Fitting an antibody to the helical face of AriR

The surface this antibody covers is a pair of helical stretches and a short loop on AriR, a two-component-system connector protein from Enterobacteriaceae. It mixes acidic and polar side chains with small hydrophobic ones and exposed backbone. The structures and binding effects described here may be plausible, but all are computed rather than measured.

The target sequence is: MQTQPIIASLSDKTLENFFSRSGEAMAEEAKLLGDVAQEMLAVGMPLTNKNLIICLIKSLDCAEGVVQADIIRKTLEIVVSHTSDDF

The starting antibody Fv is: VH: EVQLVESGGGLVQPGGSLRLSCAASGFTSRSYAMHWVRQAPGKGLEWVAAIASLFGGTYYADSVKGRFTISADTSKNTAYLQMNSLRAEDTAVYYCSRAEVNSGFSVWGQGTLVTVSS VL: DIQMTQSPSSLSASVGDRVTITCRASQDVDISVAWYQQKPGKAPKLLIYSADTLQSGVPSRFSGSRSGTDFTLTISSLQPEDFATYYCQQTSELPLTFGQGTKVEIK

The predicted pose of the binder on its target:
Amino acid sequence: MQTQPIIASLSDKTLENFFSRSGEAMAEEAKLLGDVAQEMLAVGMPLTNKNLIICLIKSLDCAEGVVQADIIRKTLEIVVSHTSDDF
Amino acid sequence: EVQLVESGGGLVQPGGSLRLSCAASGFTSRSYAMHWVRQAPGKGLEWVAAIASLFGGTYYADSVKGRFTISADTSKNTAYLQMNSLRAEDTAVYYCSRAEVNSGFSVWGQGTLVTVSS
Amino acid sequence: DIQMTQSPSSLSASVGDRVTITCRASQDVDISVAWYQQKPGKAPKLLIYSADTLQSGVPSRFSGSRSGTDFTLTISSLQPEDFATYYCQQTSELPLTFGQGTKVEIK
């Protein structure tokens, strides 16, 4: 599975590199992150890791079932672990 | 063919309430945001509210915050704008639009007129 | 909030003229600017997005450009159907904001 195209639009390339290297192992997480990023841009939020984290936390509050929640949590962990602390 | 149709406009007294609907059809995208934009007679465009379909976020212009509530029913492909405590300055044509990534507002409904007057 | 200051507020032009409308953002919006055309009684129609990308189905006489926080819509040779009001919009952050509009009238 290829990395979601919108993830390549992030100014921080560490997430794109992570998902490119992960292949099928993180396919659900990459898809979720791409979907969240698309909706962020559609509402008018800047595409930043900080905003991704905010939106993933909101998605977790609305998760339907344990499987969806686990995908959201893992995606959130990936974004947090690849987020720069130089703001 | 992609289409947005607004409904629910009409004449209402100050302090009254009205619910607008925006029915979407022909769309295949799974991720989207619905926006409401209004235009007072003879005036420019003003963004009012947005809702994101996936993460459920709602956002409002300061002029309507606390009075308007945006919602969606994904099973009906319909977004709603509940307007409470209406004021004369809320008089406008209300458009809904579905935003796609990096494309601006490419699809608009025809608008529904809301008139707030005694 | 990001203000979009559009100029001129109106202009008169003849068929065949080159028309230029400008819009200045009050802060950096990168390329997140769209342009719309609106005719009386109709919904706005998207012309340009991402500052310079032409929407599908829009005639090539329309173009957009950016210099820093200054954005320009150009109509290279005005046609009779181009008499309308034009709006810029920033799509960088909430609240989304529009310029006040430019009415293009027949001379």

Numbering runs sequentially along each chain. Antibody residues are marked heavy or light, and all others belong to the target. At the start, heavy Ser53, Leu54 and Phe55 in CDR-H2 gather around target Glu39, heavy His35 hydrogen-bonds to the backbone of target Ala42, and the light chain meets the target's loop at Gly44. Each candidate is compared with the baseline, the best design so far.

Problem: Does combining heavy serine 31 to lysine, heavy leucine 54 to asparagine, heavy tyrosine 59 to phenylalanine and light leucine 94 to tyrosine improve or worsen binding?

Solution: It greatly worsens predicted binding. In the baseline, heavy Ser31 and Leu54 rest against target Glu39, heavy Tyr59 covers target Val43 and Met45, and light Leu94 bonds through its backbone to target Gly44. The candidate cannot be placed reliably, so no single substitution takes the blame.

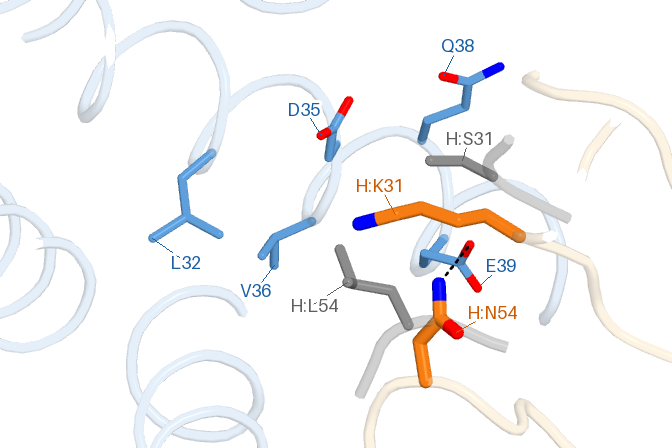
Heavy serine 31 to lysine and leucine 54 to asparagine, with old side chains gray, new ones orange, and target residues including Asp35 and Glu39 blue. The close-ups each come from a single predicted structure, whose polar contacts are dashed; the text counts only contacts that most of the models share.

Problem: Would light leucine 94 to glutamine tighten or loosen the grip on the target?

Solution: Tighten it, the prediction says, and this becomes the baseline. Leucine makes a backbone hydrogen bond with Gly44, whereas glutamine lies against Val43 and bonds to its backbone. A polar side chain plausibly suits this exposed helix end, even though heavy Ala33 loses target Val43 and heavy Phe55 loses its bond to target Glu39.

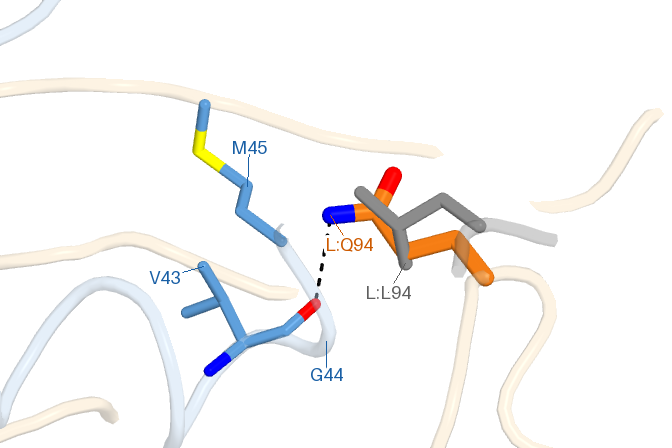
Light leucine 94 to glutamine beside target Val43, Gly44 and Met45.

Problem: Does binding get worse or better with heavy alanine 52 to glycine, phenylalanine 55 to tyrosine, alanine 99 to glycine and valine 101 to alanine?

Solution: Most likely neither, by prediction, so the baseline stays. The ring at heavy 55 shifts from target Met40, Cys55, Lys58 and Ser59 toward Leu32 and Asp35. Heavy Ala101 adds target Leu41, both glycines remain peripheral, and heavy Ser53 loses a bond to target Glu39. Gains and losses may cancel.

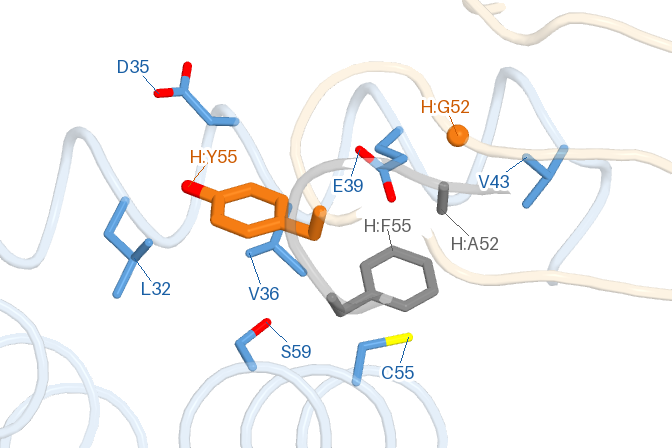
Heavy phenylalanine 55 to tyrosine and alanine 52 to glycine near target Leu32, Asp35 and Glu39.

Problem: Could heavy alanine 50 to histidine, serine 53 to alanine and tyrosine 59 to methionine, with light glutamine 94 to asparagine, cost the binder some grip?

Solution: Yes, the predicted grip loosens sharply, and no dependable structure emerges. Alanine lacks the hydroxyl that heavy Ser53 offers target Glu39, and the other replaced residues all touch Val43. Disturbing both spots at once may be too much.

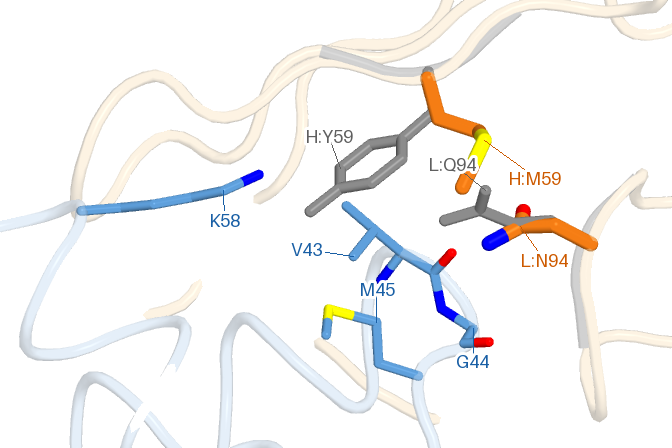
Light glutamine 94 to asparagine and heavy tyrosine 59 to methionine, laid onto the baseline pose near target Val43 and Met45.

Problem: Do heavy alanine 33 to lysine, tyrosine 59 to aspartate and valine 101 to leucine, plus light leucine 96 to serine, improve or worsen binding?

Solution: They worsen computed binding severely. The candidate's position is uncertain, but in the baseline heavy Ala33 sits on target Ala42, and heavy Tyr59 on target Val43 and Met45. Burying charges against these nonpolar residues is probably costly.

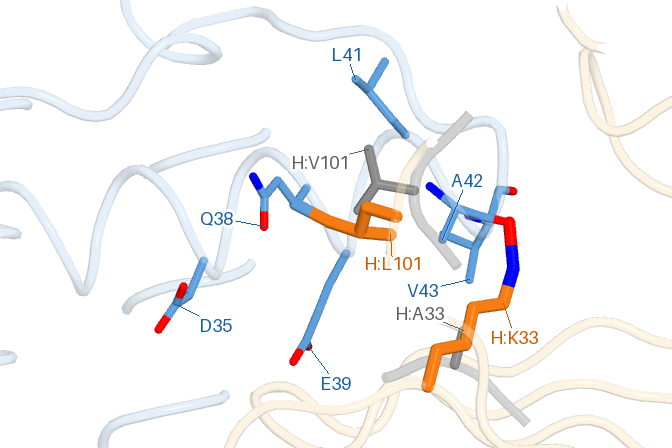
Heavy valine 101 to leucine and alanine 33 to lysine, with target Gln38, Leu41 and Ala42.

Problem: Would heavy valine 101 to leucine alone tighten or loosen the grip?

Solution: Neither is expected, and valine stays. Both side chains lean on Gln38, and the extra carbon finds no new partner. This substitution alone is therefore unlikely to explain the previous collapse.

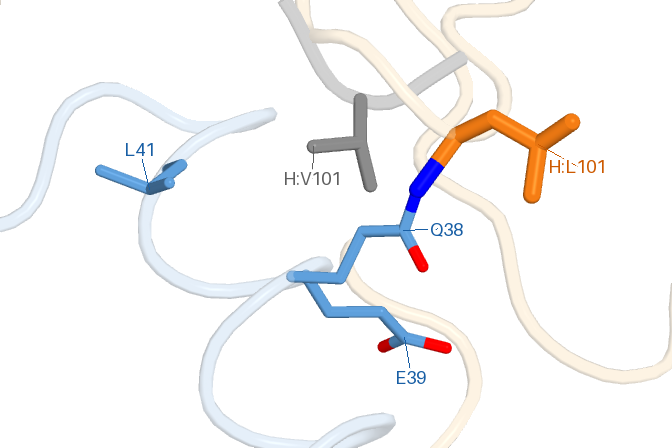
Heavy valine 101 to leucine beside target Gln38, Glu39 and Leu41.

Problem: Can you tell whether binding gets worse or better with heavy phenylalanine 55 to methionine?

Solution: Worse, according to the prediction. Phenylalanine spans both helical stretches. Methionine keeps Val36, Glu39, Met40 and Cys55 and adds a backbone bond to Glu39, but gives up Lys58 and Ser59. A broad ring seems to fill this space better than a flexible chain.

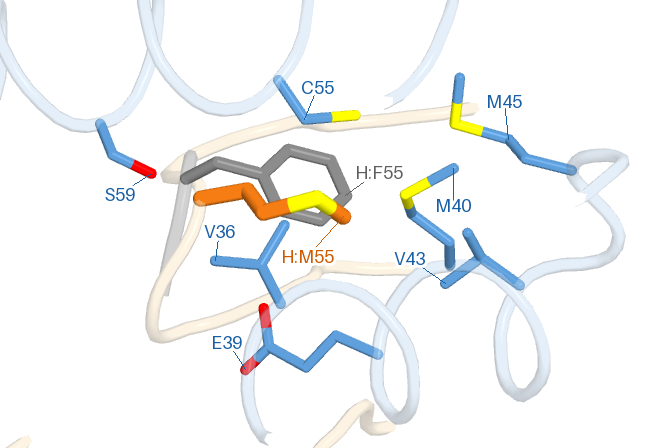
Heavy phenylalanine 55 to methionine among target Val36, Met40, Cys55 and Ser59.

Problem: Could light leucine 96 to valine cost the binder some of its grip?

Solution: Yes, the modelled grip loosens. Leucine grazes Ala42, Val43 and Gly44, while the shorter valine reaches only Val43. Such faint contacts hardly explain the loss, though leucine may support the neighboring loops.

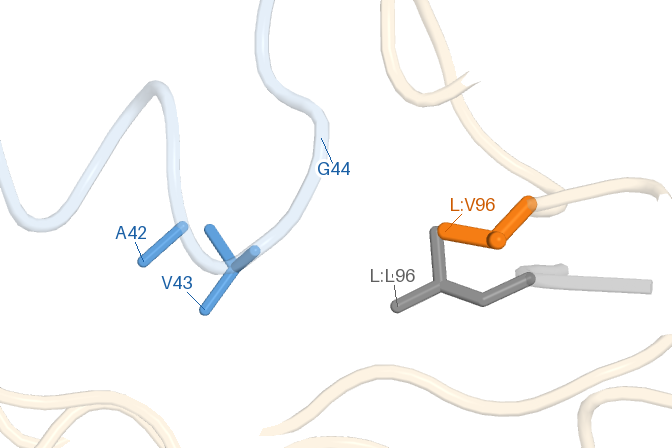
Light leucine 96 to valine near target Ala42, Val43 and Gly44.

Problem: Does heavy phenylalanine 55 to lysine improve or worsen binding?

Solution: It worsens predicted binding. Of the ring's partners, lysine retains only Ser59, and heavy Leu54 comes off target Val36, although light Glu93 gains target Pro46. A charged tip probably suits neither the hydrophobic patch nor nearby target Lys58.

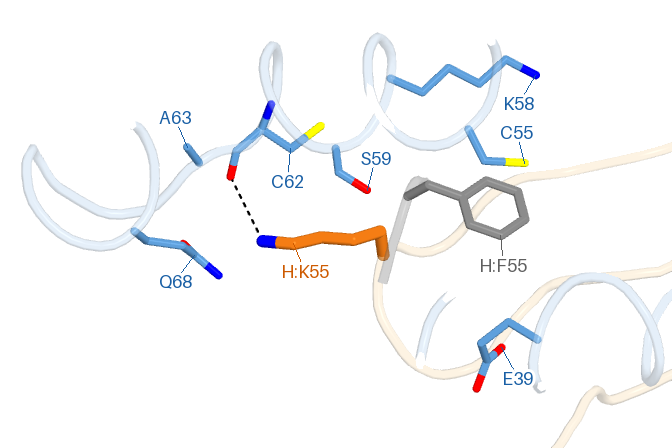
Heavy phenylalanine 55 to lysine with target Glu39, Lys58 and Ser59.

Problem: Would heavy valine 101 to glycine tighten or loosen the grip?

Solution: Tighten it, as modelled, and glycine joins the baseline. Side-chain packing against Gln38 gives way to a backbone hydrogen bond with it, and heavy Phe55 regains its bond to target Glu39. Since leucine here makes little difference, the benefit may come from glycine's flexibility, which could let the CDR-H3 backbone approach the helix.

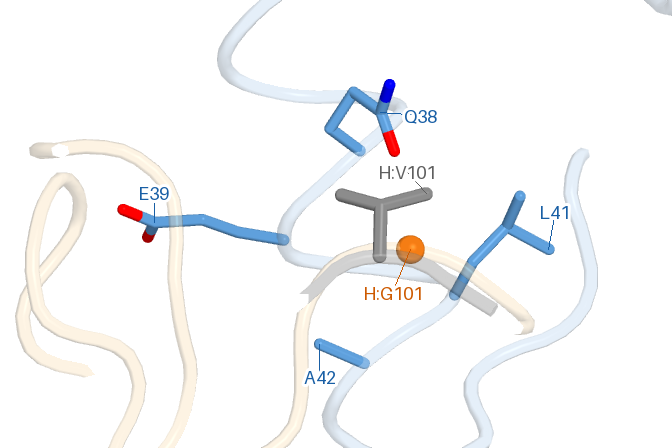
Heavy valine 101 to glycine beside target Gln38, Leu41 and Ala42.

Problem: Does binding get worse or better with heavy phenylalanine 55 to tyrosine, heavy phenylalanine 105 to methionine, light threonine 91 to serine and light glutamate 93 to aspartate?

Solution: Better, the computation suggests, and all four enter the baseline. Heavy Tyr55 keeps the ring's contacts and adds target Val36, which heavy Leu54 releases. Light Asp93 still meets target Pro46, light Ser91 skims target Gly44, and heavy 105 has no lasting target contact either way. The credit cannot be assigned to any one substitution.

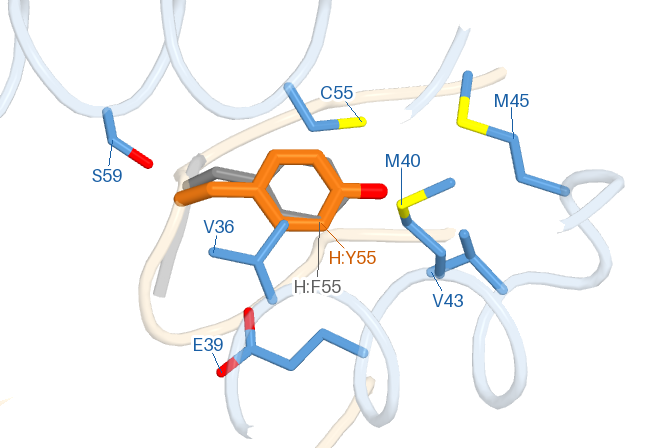
Heavy phenylalanine 55 to tyrosine among target Val36, Glu39, Met40 and Cys55.

Problem: Could heavy serine 53 to threonine cost the binder some grip?

Solution: No, the predicted grip stays about as before, and serine remains. Both residues bond to Glu39 through backbone and side chain, so the shared hydroxyl appears to be what counts. A new backbone bond from heavy Tyr32 to target Glu39 brings no clear advantage.

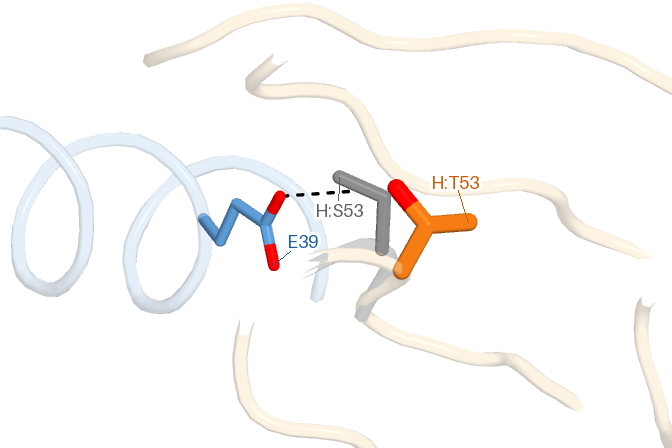
Heavy serine 53 to threonine beside target Glu39.

Problem: Does heavy glutamate 100 to serine improve or worsen binding?

Solution: It worsens computed binding. Either residue only brushes the target, but other contacts change. Heavy Ala99 leaves target Ala42, the backbone bond of heavy Gly101, by now on target Ala42, moves to Gln38, and light Asp93 loses target Pro46. Heavy Leu54 does recover target Val36. Glutamate may act indirectly, by holding CDR-H3 in shape.

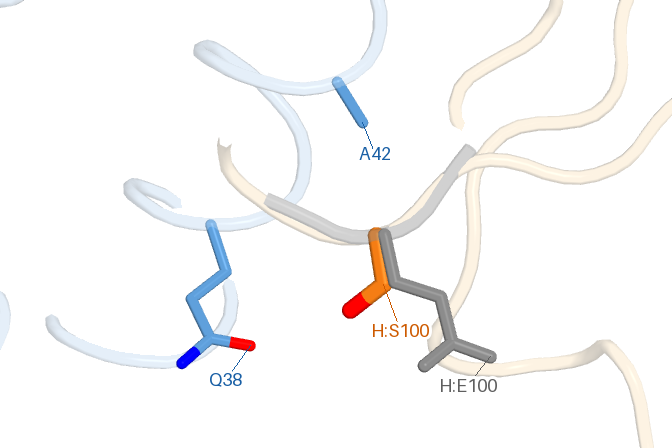
Heavy glutamate 100 to serine near target Gln38 and Ala42.

Problem: Would heavy arginine 30 to lysine tighten or loosen the grip?

Solution: Likely neither, as modelled, and the baseline is unchanged. Arginine forms a salt bridge with Asp35 in the starting design, but here it merely grazes Glu39. Lysine does the same and carries the same charge.

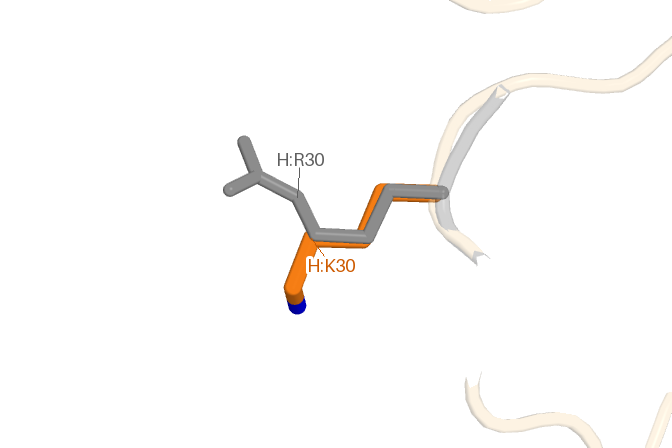
Heavy arginine 30 to lysine, with no target residue close enough to draw.

Problem: Can you tell whether binding gets worse or better with light serine 32 to tyrosine?

Solution: Most likely neither, by prediction, so serine stays. Tyrosine reaches Leu41, where serine has no stable contact. Added packing at this edge apparently earns little.

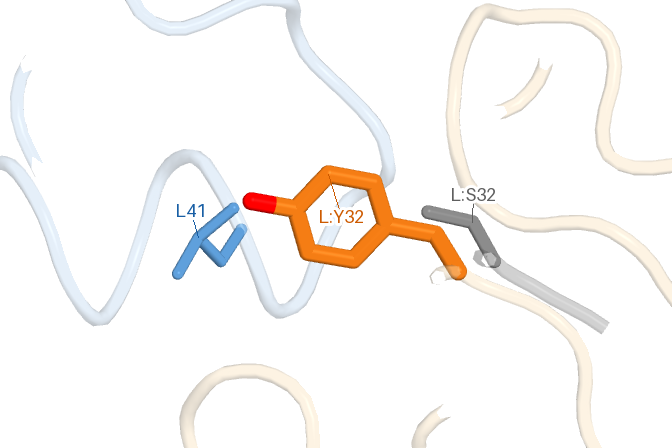
Light serine 32 to tyrosine beside target Leu41.

Problem: Could heavy asparagine 102 to serine cost the binder some of its grip?

Solution: No, the expected grip is much the same, and the baseline stands. Asparagine skims Leu41 and serine skims Gln38 as well, while heavy Ser31 loses its packing against target Asp35. The position seems to accept either small polar residue.

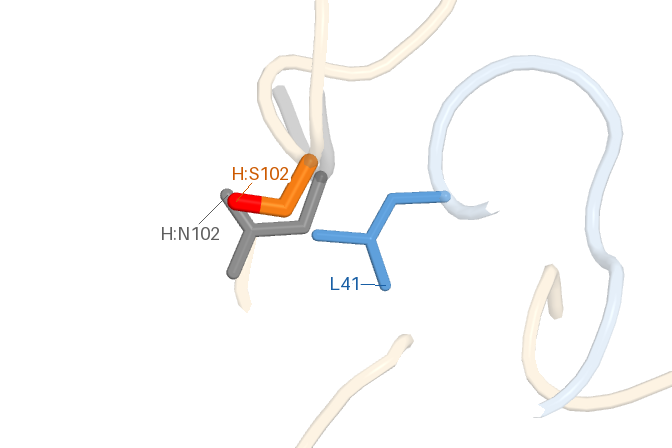
Heavy asparagine 102 to serine near target Leu41.

Problem: Do heavy glycine 56 to phenylalanine, glycine 57 to aspartate and asparagine 102 to isoleucine, with light aspartate 93 to tryptophan, improve or worsen binding?

Solution: They worsen predicted binding by a wide margin. Heavy Asp57 and Ile102 settle against target Lys58 and Leu41 respectively, and light Trp93 keeps target Pro46. However, heavy Phe56 finds no steady partner, and heavy Tyr55 loses target Met40 and its bond to Glu39. Replacing the glycines may distort CDR-H2, though this candidate does not isolate that effect.

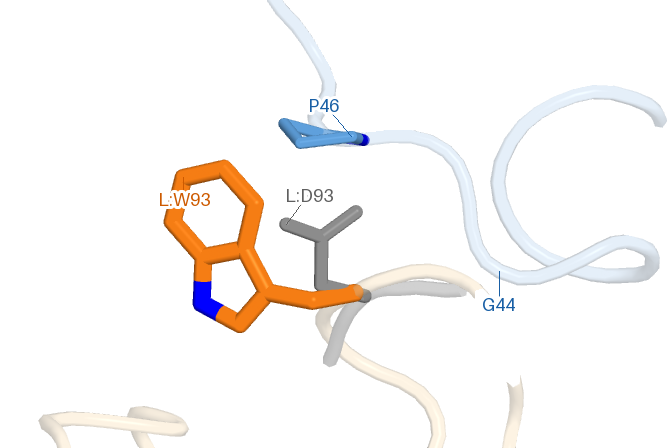
Light aspartate 93 to tryptophan near target Gly44 and Pro46.

Problem: Would heavy tyrosine 32 to glutamate, serine 53 to arginine, leucine 54 to phenylalanine and glycine 101 to alanine tighten or loosen the grip?

Solution: Loosen it, the prediction says. Heavy Arg53 keeps only the backbone bond to target Glu39, heavy Phe54 loses target Asp35, and heavy Glu32 brings a like charge near target Glu39. Heavy Ala101 trades the backbone bond with target Ala42 for packing against Gln38 and Leu41. Any of these could contribute, and a new bond from heavy Ser31 to target Gln38 does not compensate.

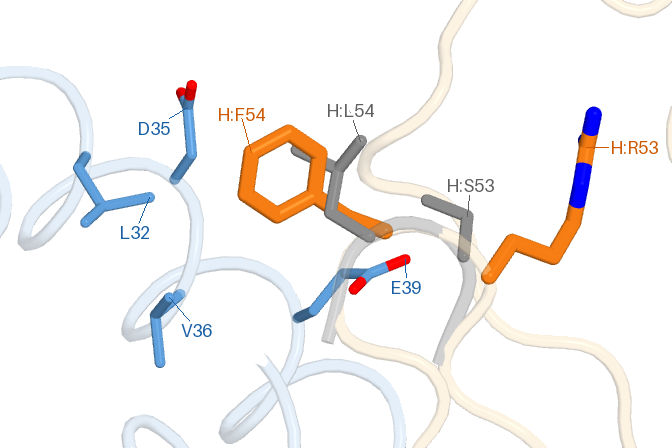
Heavy leucine 54 to phenylalanine and serine 53 to arginine near target Asp35, Val36 and Glu39.

The best design overall carries heavy Tyr55, Gly101 and Met105 with light Ser91, Asp93 and Gln94. Its predicted binding is far better than the starting design's, with moderate confidence in the modelled interface.

Its sequence is: VH: EVQLVESGGGLVQPGGSLRLSCAASGFTSRSYAMHWVRQAPGKGLEWVAAIASLYGGTYYADSVKGRFTISADTSKNTAYLQMNSLRAEDTAVYYCSRAEGNSGMSVWGQGTLVTVSS VL: DIQMTQSPSSLSASVGDRVTITCRASQDVDISVAWYQQKPGKAPKLLIYSADTLQSGVPSRFSGSRSGTDFTLTISSLQPEDFATYYCQQSSDQPLTFGQGTKVEIK

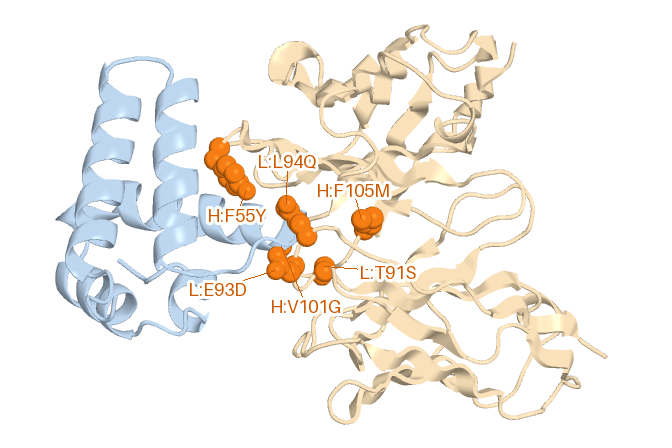
The whole final complex, with the target pale blue, the binder pale orange and side chains that differ from the start as orange spheres.

On this face of AriR, the predictions favor a binder that surrounds target Glu39 with hydrogen bonds, from the backbone of heavy 53 to 55 and a small hydroxyl side chain at heavy 53. They favor an aromatic ring at heavy 55 to bridge the helices, glycine at heavy 101 for a close backbone approach, and glutamine at light 94 to engage target Val43 and Gly44. Around target Ala42, Val43 and Met45, the best design keeps small alanines at heavy 33, 50 and 99, a hydrogen-bonding histidine at heavy 35 and a tyrosine at heavy 59.

The predictions argue against methionine or lysine at heavy 55, and against shortening heavy Glu100 or light Leu96, however faint their contacts look. Combinations that put charge against the nonpolar patch or replace the glycines at heavy 56 and 57 also fare badly, while extra packing on target Leu41 shows no computed benefit.